# Building a minibinder along the strand edge of an 8-oxo-dGTP diphosphatase

An exposed β-strand poses a particular chemical problem. Its backbone offers hydrogen bonds that almost any well-aligned strand could make, so a binder must also suit the oily patches, charges and loops around it. The target here was an 8-oxo-dGTP diphosphatase from Rhodobacterales, possibly one domain of the full protein, and the starting point was a 91-residue minibinder.

Target sequence: MNDVFEPLGPLMEPQDGPALIKVAAIYARDTHGRALCQLRDDLPGIAAGGIWGLFGGKVEAGETLRAAAVREFFEETGIVIAEGDLGPMVQVASQTLSNWRIYVFELARPVRPDEIRLGEGAGFAFLTEAQVRDYEFISTYKQFFEKIFD

Starting binder: LSEENLTLIVIKLEEGAWDVLVLDEDNELIMEIKIRGNRIPAFVPEDVEPTLEDIVESFSSLLGEEFKEENVKEEEGASREEIIRRLREEQ

Predicted structure:
């Protein structure tokens, strides 16, 4: 059975370009419903506090979206999850890297802060809706949050 | 989050490297940020290693709050787990 990801906005197909690069990302929450977000260490922020996103990464050759999500989440946070813990949510095309497509899964259980051993990025936070709206996010993840908060 | 009761823990790991923790009113970890050289987001003058005051000001700006002096803790070499365990045992 194939996962179904709801498109957010146009899924612009690259013309005569390189093959699609897929990113699998995870929307996780704490017990209070705050969103687990990653502070990027490879992108300068314009606003105070830098640029935020979700944990996730590129799908490798021969790897499914679910396998990539599980692998990347472990590498970046130290948290072991099962593929069955993930529900597909949305897909969105990058507006700046036209052959990149981001696929967002929801993690079906809450995450506690003591589970996290940060492996990549400059940091993490459990952000409230107000903070997510206020902080600078990578545009694909901003589109995701606009969908789920509105 | 309540602006009066956040706790900021600044852990110095080595020269030019800190881990900064933000705890809520219940001493639950809500944010952890690694500072490596001048890589904190644009709060600290370039070419200058941040001071504790620079870090506190940066996080006050980020969170839209001022930290009370008693709620800023400076640590060296301790792990996050060790620090949080101590704080929870003190409650």
């Amino acid at each position: 059975m194939n996962d179904v990801f709801e498109p957010l906005g146009p899924l612009m197909e690259p013309q005569d370009g390189p093959a699609l690069i897929k990113v699998a990302a995870i929307y996780a929450r704490d017990t209070h419903g705050r969103a687990l977000c990653q502070l990027r260490d490879d992108l300068p922020g314009i606003a105070a506090g830098g640029i935020w996103g979700l944990f996730g990464g590129k799908v490798e050759a021969g790897e499914t979206l679910r396998a990539a999500a599980v692998r990347e989440f472990f590498e970046e946070t130290g948290i072991v999850i099962a593929e069955g813990d993930l529900g597909p949510m949305v897909q969105v095309a990058s507006q700046t890297l036209s052959n990149w497509r981001i696929y967002v899964f929801e993690l079906a259980r809450p995450v506690r802060p003591d589970e996290i051993r940060l492996g990549e990025g400059a940091g993490f936070a459990f952000l409230t809706e107000a903070q997510v709206r206020d902080y600078e996010f990578i545009s694909t993840y901003k589109q995701f949050f606009e969908k789920i908060f509105d | 989050l309540s602006e009066e009761n956040l706790t900021l823990i600044v852990i110095k790991l080595e020269e030019g490297a800190w881990d900064v923790l933000v705890l809520d009113e219940d001493n639950e970890l809500i944010m952890e940020i690694k500072i490596r050289g001048n890589r904190i987001p644009a709060f600290v003058p370039e070419d200058v290693e941040p001071t504790l005051e620079d870090i506190v000001e940066s996080f006050s700006s980020l969170l839209g709050e001022e930290f009370k002096e008693e709620n800023v803790k400076e640590e060296e070499g301790a792990s996050r787990e060790e620090i949080i365990r101590r704080l929870r045992e003190e409650q």

All structures were predicted, and every verdict on binding was computed from them rather than measured. A script chose the substitutions, making each candidate from the best design so far.

## 1. Asn27Asp, Glu32Ala and Leu63Phe

The binder's Glu32, in its third strand, lay against target Phe124 and paired with its backbone. Asn27 had no lasting contact, and Leu63 grazed target Gln131 and Tyr135.

Set against the starting design, this candidate was indistinguishable in predicted binding and was not kept. Ala32 preserved both interactions, suggesting that the glutamate's charge was dispensable. The other positions stayed peripheral, while binder Lys34 stopped resting on target Leu118.

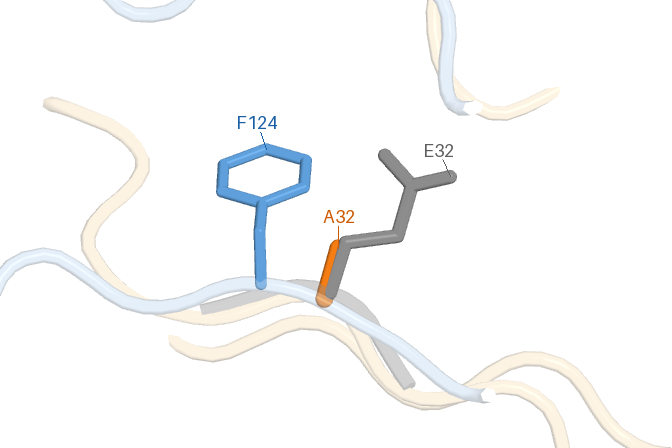
Glu32Ala beside Phe124, with the old side chain gray, the new one orange and the target blue. These views use one predicted model apiece and draw its polar contacts as dashes; some don't hold up in repeat predictions, and the text doesn't count them.

## 2. Leu29Tyr

The binder's loop residue Leu29 nestled against target Pro113 and Phe124.

By the model's reckoning, tyrosine made a weaker binder. It reached the same partners, and binder Ile33 gained contact with target Trp52, so the contacts do not explain the decline. This nonpolar patch may prefer a smaller, aliphatic group.

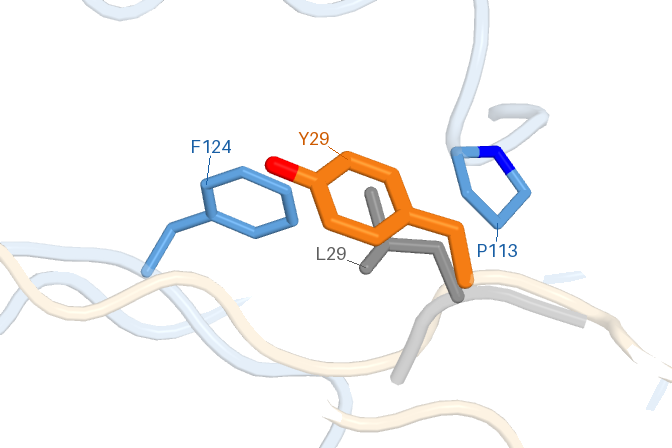
Leu29Tyr with target Pro113 and Phe124.

## 3. Ile33Leu, Leu62Trp and Arg80Met

The binder's strand residue Ile33 touched target Leu39. Leu62, in the first helix, leaned on target Tyr135 and hydrogen-bonded to it through its own backbone. Arg80, in the second helix, bonded to the backbone of target Ile116.

The computed binding call was a large weakening. Leu33 kept target Leu39 and added Gly123, but Trp62 left Tyr135 for Leu39 and Trp52, and Met80 lost its hold. The vanished hydrogen bonds are plausible causes, though no substitution was isolated.

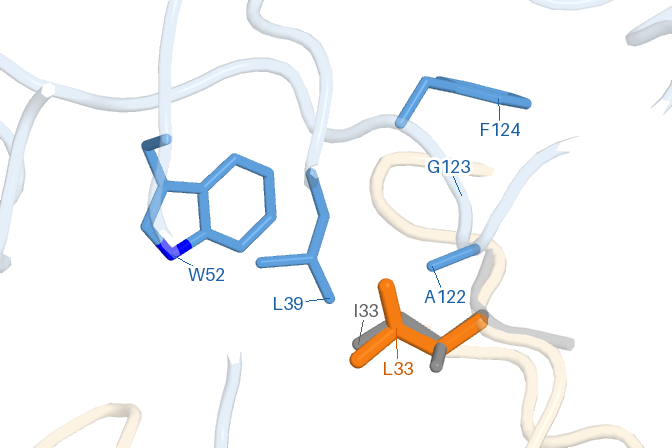
Ile33Leu among target Leu39, Trp52, Gly123 and Phe124.

## 4. Glu32Gln, Ile33Met and Arg80Lys

These three binder positions had engaged target Phe124, Leu39 and the Ile116 backbone, respectively.

As far as predicted binding went, the combination was strongly detrimental. Yet those contacts survived, Gln32 added target Leu118, Met33 added Trp52, and binder Arg36 formed a salt bridge with target Glu120. The contacts leave the loss unexplained, although this candidate and the last both replaced Ile33 and Arg80.

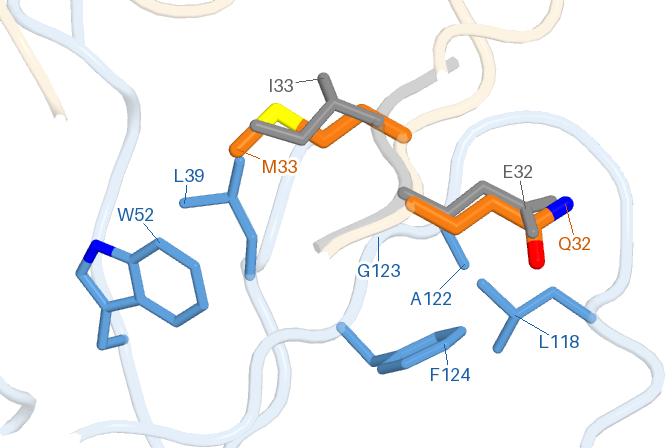
Glu32Gln and Ile33Met near target Leu39, Trp52, Leu118 and Phe124.

## 5. Pro41His

Pro41, in a binder loop, sat against target Leu39 and Gly49.

When histidine was introduced, the modelled complex was much weaker. His41 found no consistent partner, and the binder docked differently. Proline's ring restricts the backbone and offers a compact nonpolar surface, either of which may have helped seat this loop.

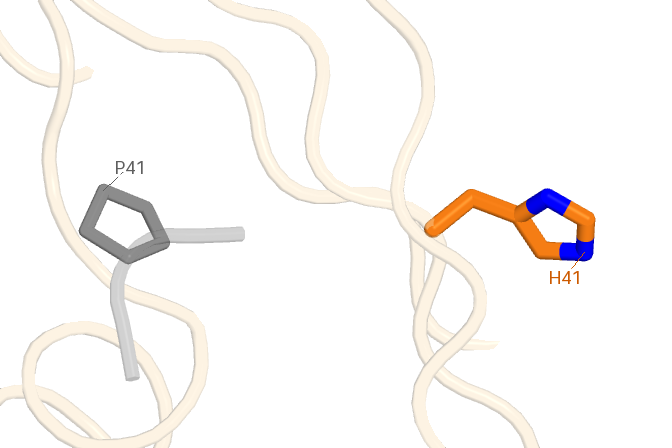
Pro41His, with the old binder overlaid on the new pose and no target residue near enough to draw.

## 6. Pro41Arg, Leu63Tyr and Glu81Asp

Along with Pro41 and the peripheral Leu63, this candidate replaced the binder's Glu81, which formed a salt bridge with target Arg117.

Compared with the best design so far, its predicted binding was far inferior. The binder again changed position, leaving Arg41 and Asp81 unengaged and Tyr63 skimming target Ile116 and Phe124. Losing the proline could be sufficient explanation, given the previous candidate.

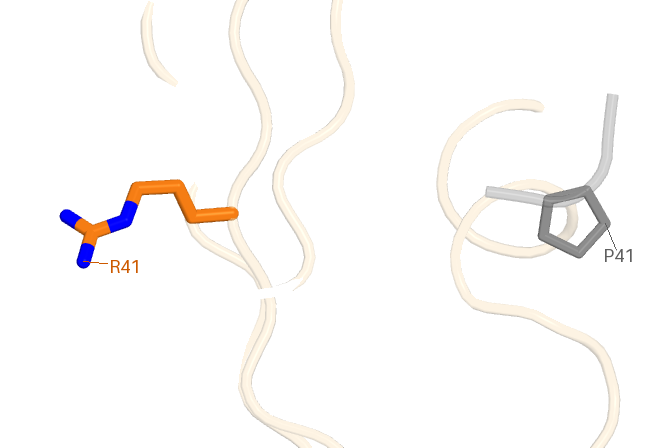
Pro41Arg, with the old binder superimposed on the new pose and no target residue in drawing range.

## 7. Ala42Ile

The binder's Ala42, next along the loop, made no regular contact with the target.

The model rated this candidate about as good a binder as the best design so far, and it was set aside. Ile42 gained a backbone hydrogen bond with target Ala48, while binder Arg80 and Glu81 parted from target Arg117. The changes may have offset each other.

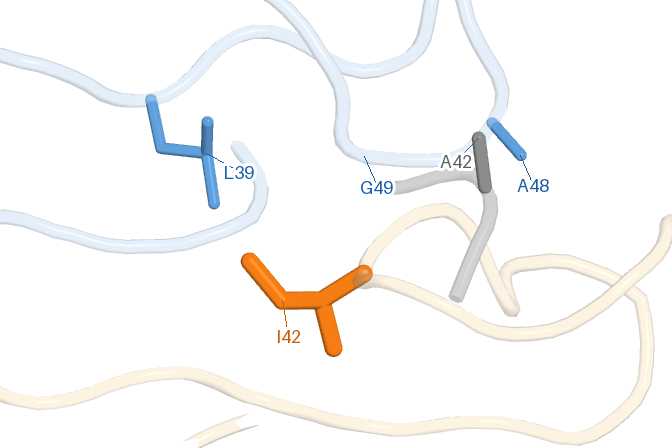
Ala42Ile near target Leu39, Ala48 and Gly49, with the old binder overlaid on the new pose.

## 8. Glu81Trp

Glu81, in the binder's second helix, paired its charge with target Arg117.

The predicted verdict on binding was no change, so glutamate stayed. Trp81 gave up the salt bridge and lay against target Pro113 and Asp114. Either the charge pair contributed little or the broad ring compensated.

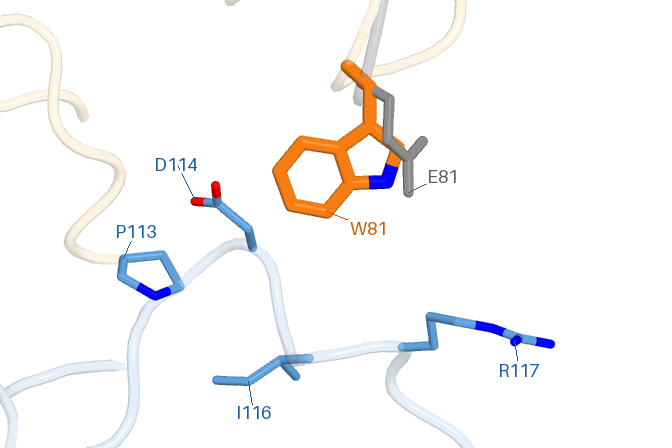
Glu81Trp with target Pro113, Asp114 and Arg117.

## 9. Leu1Glu, Phe43Ile and Leu62Val

The binder's Leu1 brushed target Arg34, its loop residue Phe43 rested on Ala48, and Leu62 held Tyr135.

For predicted binding, these substitutions were detrimental. The binder shifted, with Glu1 and Ile43 out of contact. Val62 kept both Tyr135 interactions and reached target Ala48, while binder Ile33 picked up Trp52. The shift may have mattered, but its source was unclear.

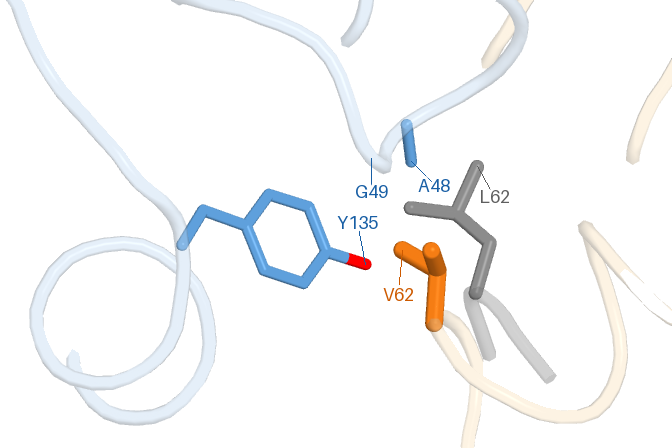
Leu62Val beside target Ala48, Gly49 and Tyr135.

## 10. Asp24Asn, Pro41Ala and Phe43Leu

The binder's Asp24 formed a salt bridge with target Arg34, while Pro41 and Phe43 covered target Leu39, Gly49 and Ala48.

With these substitutions, the predicted complex was far weaker. All three positions lost their partners in a different docking arrangement. Even small alanine apparently could not stand in for proline, though the accompanying changes may have contributed.

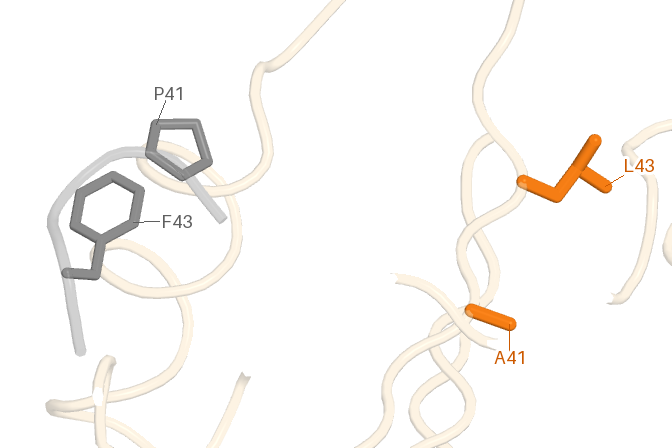
Pro41Ala and Phe43Leu, with the old binder overlaid on the new pose and no target residue close enough to show.

## 11. Lys34Thr

Lys34, in the binder's third strand, paired backbones with target Ala122. It also lay along target Leu118 and hydrogen-bonded to that residue's backbone.

Beside the best design so far, this candidate's computed binding was indistinguishable, and lysine was retained. Thr34 kept only the Ala122 pairing, while binder Ile33 gained target Trp52. The backbone probably mattered more here than the lysine's reach.

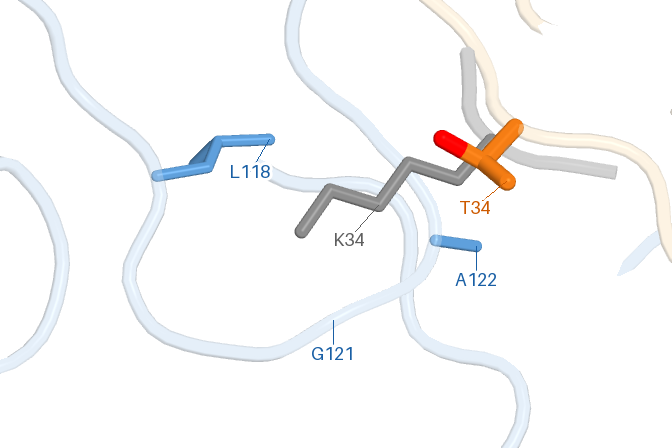
Lys34Thr with target Leu118, Gly121 and Ala122.

## 12. Leu29Phe, Ile30Lys and Lys34Glu

The binder's Leu29 touched target Pro113 and Phe124, Ile30 paired backbones with Phe126, and Lys34 engaged Leu118 and Ala122.

By the model's estimate, this was a much weaker binder. Strand pairing survived, although Glu34 let go of target Leu118. Phe29 added target Phe126 and a backbone bond to Arg34, and binder Ile40 gained target Leu39, Asp41 and Gly49. Extra contacts thus guaranteed nothing. The aromatic ring at position 29 recalls candidate 2, but either new charge could also be responsible.

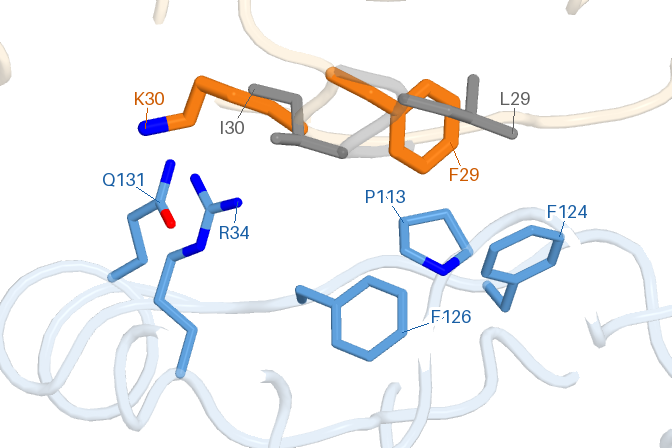
Leu29Phe and Ile30Lys near target Arg34, Pro113, Phe124 and Phe126.

## 13. Ile30Phe, Lys34Asn and Phe43Ile

The binder's Ile30 and Lys34 paired with target Phe126 and Ala122, with Lys34 also reaching Leu118. Phe43 touched target Ala48.

The computed call was essentially unchanged binding, and nothing was carried forward. Both backbone pairings persisted, while the Leu118 and Ala48 contacts disappeared, as did binder Asp24's salt bridge. Those side-chain interactions therefore looked expendable in this setting.

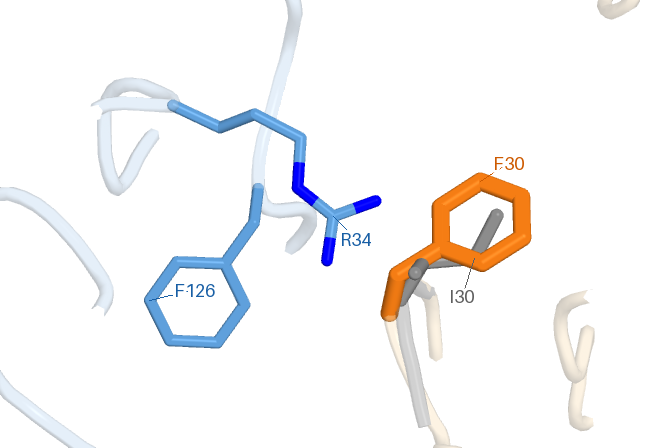
Ile30Phe beside target Arg34 and Phe126.

## 14. Ile30Val, Ile33Thr and Arg88Lys

The binder's Ile30 bonded to target Phe126 through its backbone, Ile33 met Leu39, and Arg88 had no stable partner.

In terms of predicted binding, the set was detrimental. Val30 stayed paired and Lys88 stayed free, but Thr33 only skimmed target Leu39, Ala122 and Gly123. Binder Met31 gained target Trp52, and Leu63 took over Tyr135 from Leu62. Threonine may be too small and polar for this spot, though it was not tested alone.

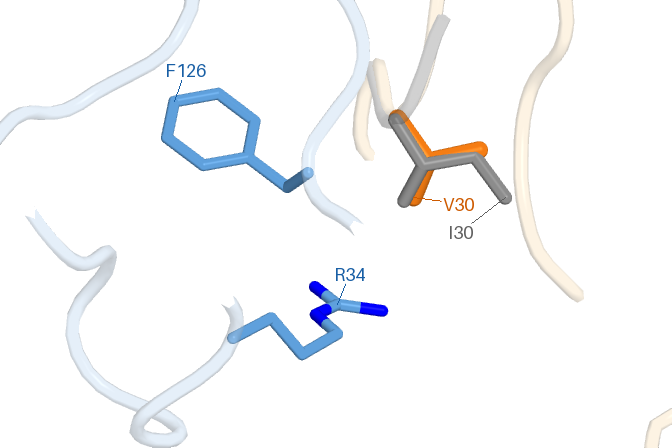
Ile30Val with target Arg34 and Phe126.

## 15. Leu1Phe

Leu1, at the binder's amino terminus, made only glancing contact with target Arg34.

With phenylalanine there, the modelled complex was no different in strength, so leucine remained. Phe1 found no lasting partner, as might be expected of a loose chain end.

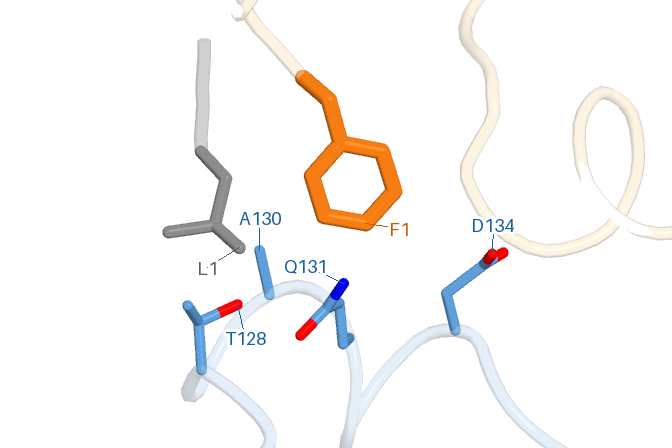
Leu1Phe near target Thr128, Ala130, Gln131 and Asp134, with the old binder overlaid on the new pose.

## 16. Ile83Ala

Ile83, in the binder's second helix, had no persistent contact with the target.

Set against the best design so far, this candidate was superior in predicted binding and took its place. Ala83 was also out of contact, so no direct interaction explains the gain. Alanine favors helices, and a smaller side chain might have let the binder's fold settle differently.

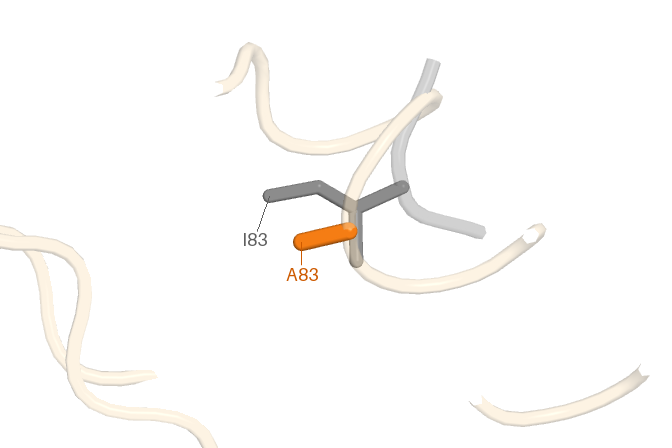
Ile83Ala, with no target residue near enough to draw.

## 17. Ala42Ile, Asp54Lys and Leu87Val

In the design now carrying Ala83, the binder's Ala42 rested on target Ala48. Asp54 and Leu87, in the first and second helices, had no regular target partners.

The model judged this a stronger binder, and all three substitutions were carried forward. Ile42 merely brushed target Leu39 and Gly49, and Lys54 and Val87 remained uninvolved. However, binder Arg39 gained contact with target Ala48, and Pro41 with Leu39 and Ala122, suggesting a better-seated loop. No single substitution can take the credit, and Ala42Ile alone had been neutral in the starting design.

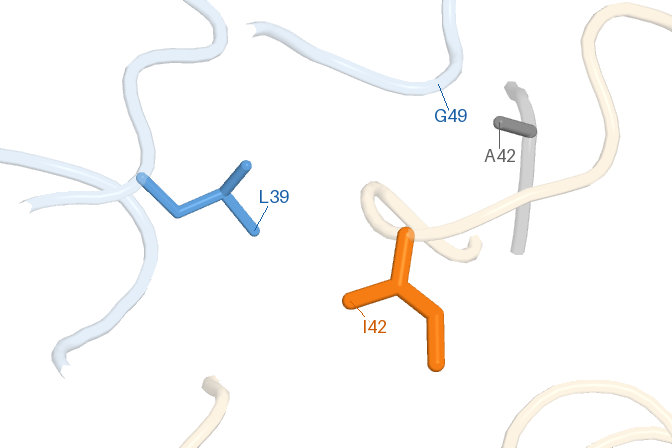
Ala42Ile beside target Leu39 and Gly49, with the old binder overlaid on the new pose.

## 18. Met31Leu, Arg39Leu and Pro45Arg

The binder's Met31 touched target Ala125. Its loop residue Arg39 lay against target Asp41 and Ala48 and hydrogen-bonded to their backbones, while Pro45 grazed target Ala47, Ala48 and Gly49.

Predicted binding was sharply weakened, and the candidate was dropped. Leu31 kept its contact, but positions 39 and 45 both disengaged. Leucine cannot replace arginine's side-chain hydrogen bonds, a likely cost, although removing the proline may also have loosened the loop.

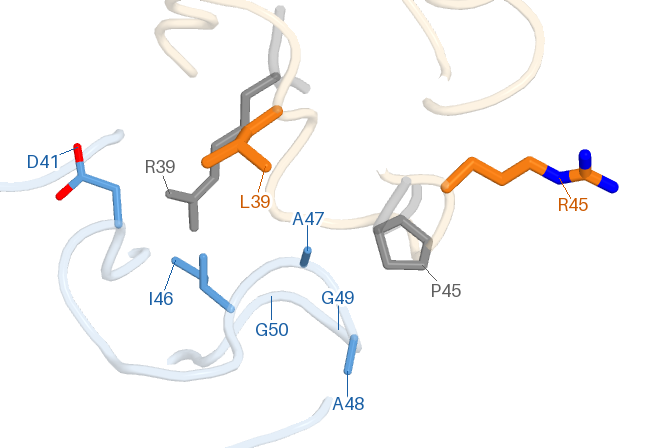
Arg39Leu and Pro45Arg near target Asp41, Ala47, Ala48 and Gly49.

## What this target wants from a binder

The best design overall was candidate 17, carrying Ala42Ile, Asp54Lys, Ile83Ala and Leu87Val. It had a confidently modelled interface and better predicted binding than the start.

Final binder: LSEENLTLIVIKLEEGAWDVLVLDEDNELIMEIKIRGNRIPIFVPEDVEPTLEKIVESFSSLLGEEFKEENVKEEEGASREEAIRRVREEQ

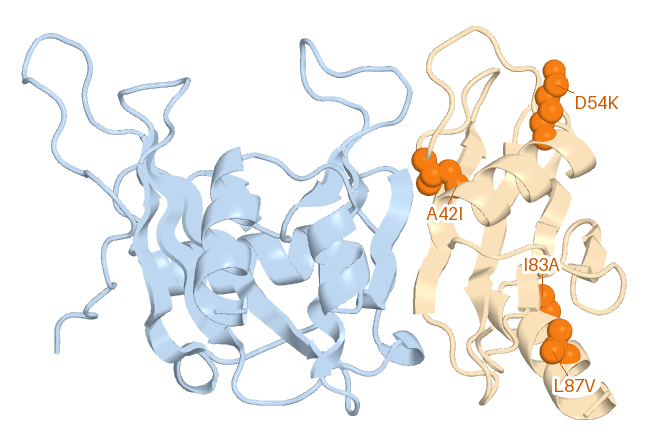
The final complex, with the target pale blue, the binder pale orange and side chains that differ from the start as orange spheres.

The predictions favor a binder strand whose positions 30, 32 and 34 pair backbones with target Phe126, Phe124 and Ala122. These positions tolerated several side chains, though not every combination. Their nonpolar neighbors looked more demanding: leucine at 29 for target Pro113 and Phe124, and isoleucine at 33 for target Leu39. Every candidate replacing either fared worse, although only Leu29Tyr was tested alone.

In the following binder loop, the models favor proline at 41, which finally touched target Leu39 and Ala122 and paired backbones with Gly50. Every replacement came with altered docking and a large predicted loss. On less direct evidence, they also favor binder Arg39 and Arg80 as hydrogen-bond donors to the target backbone, and Leu62 against target Tyr135. The salt bridges from binder Asp24 and Glu81 appeared more negotiable.

The predictions argue against aromatic rings at binder position 29, a polar residue at 33, or removing the proline at 41. They also caution against chasing extra contacts, since both improvements came from substitutions that themselves touched the target lightly or not at all.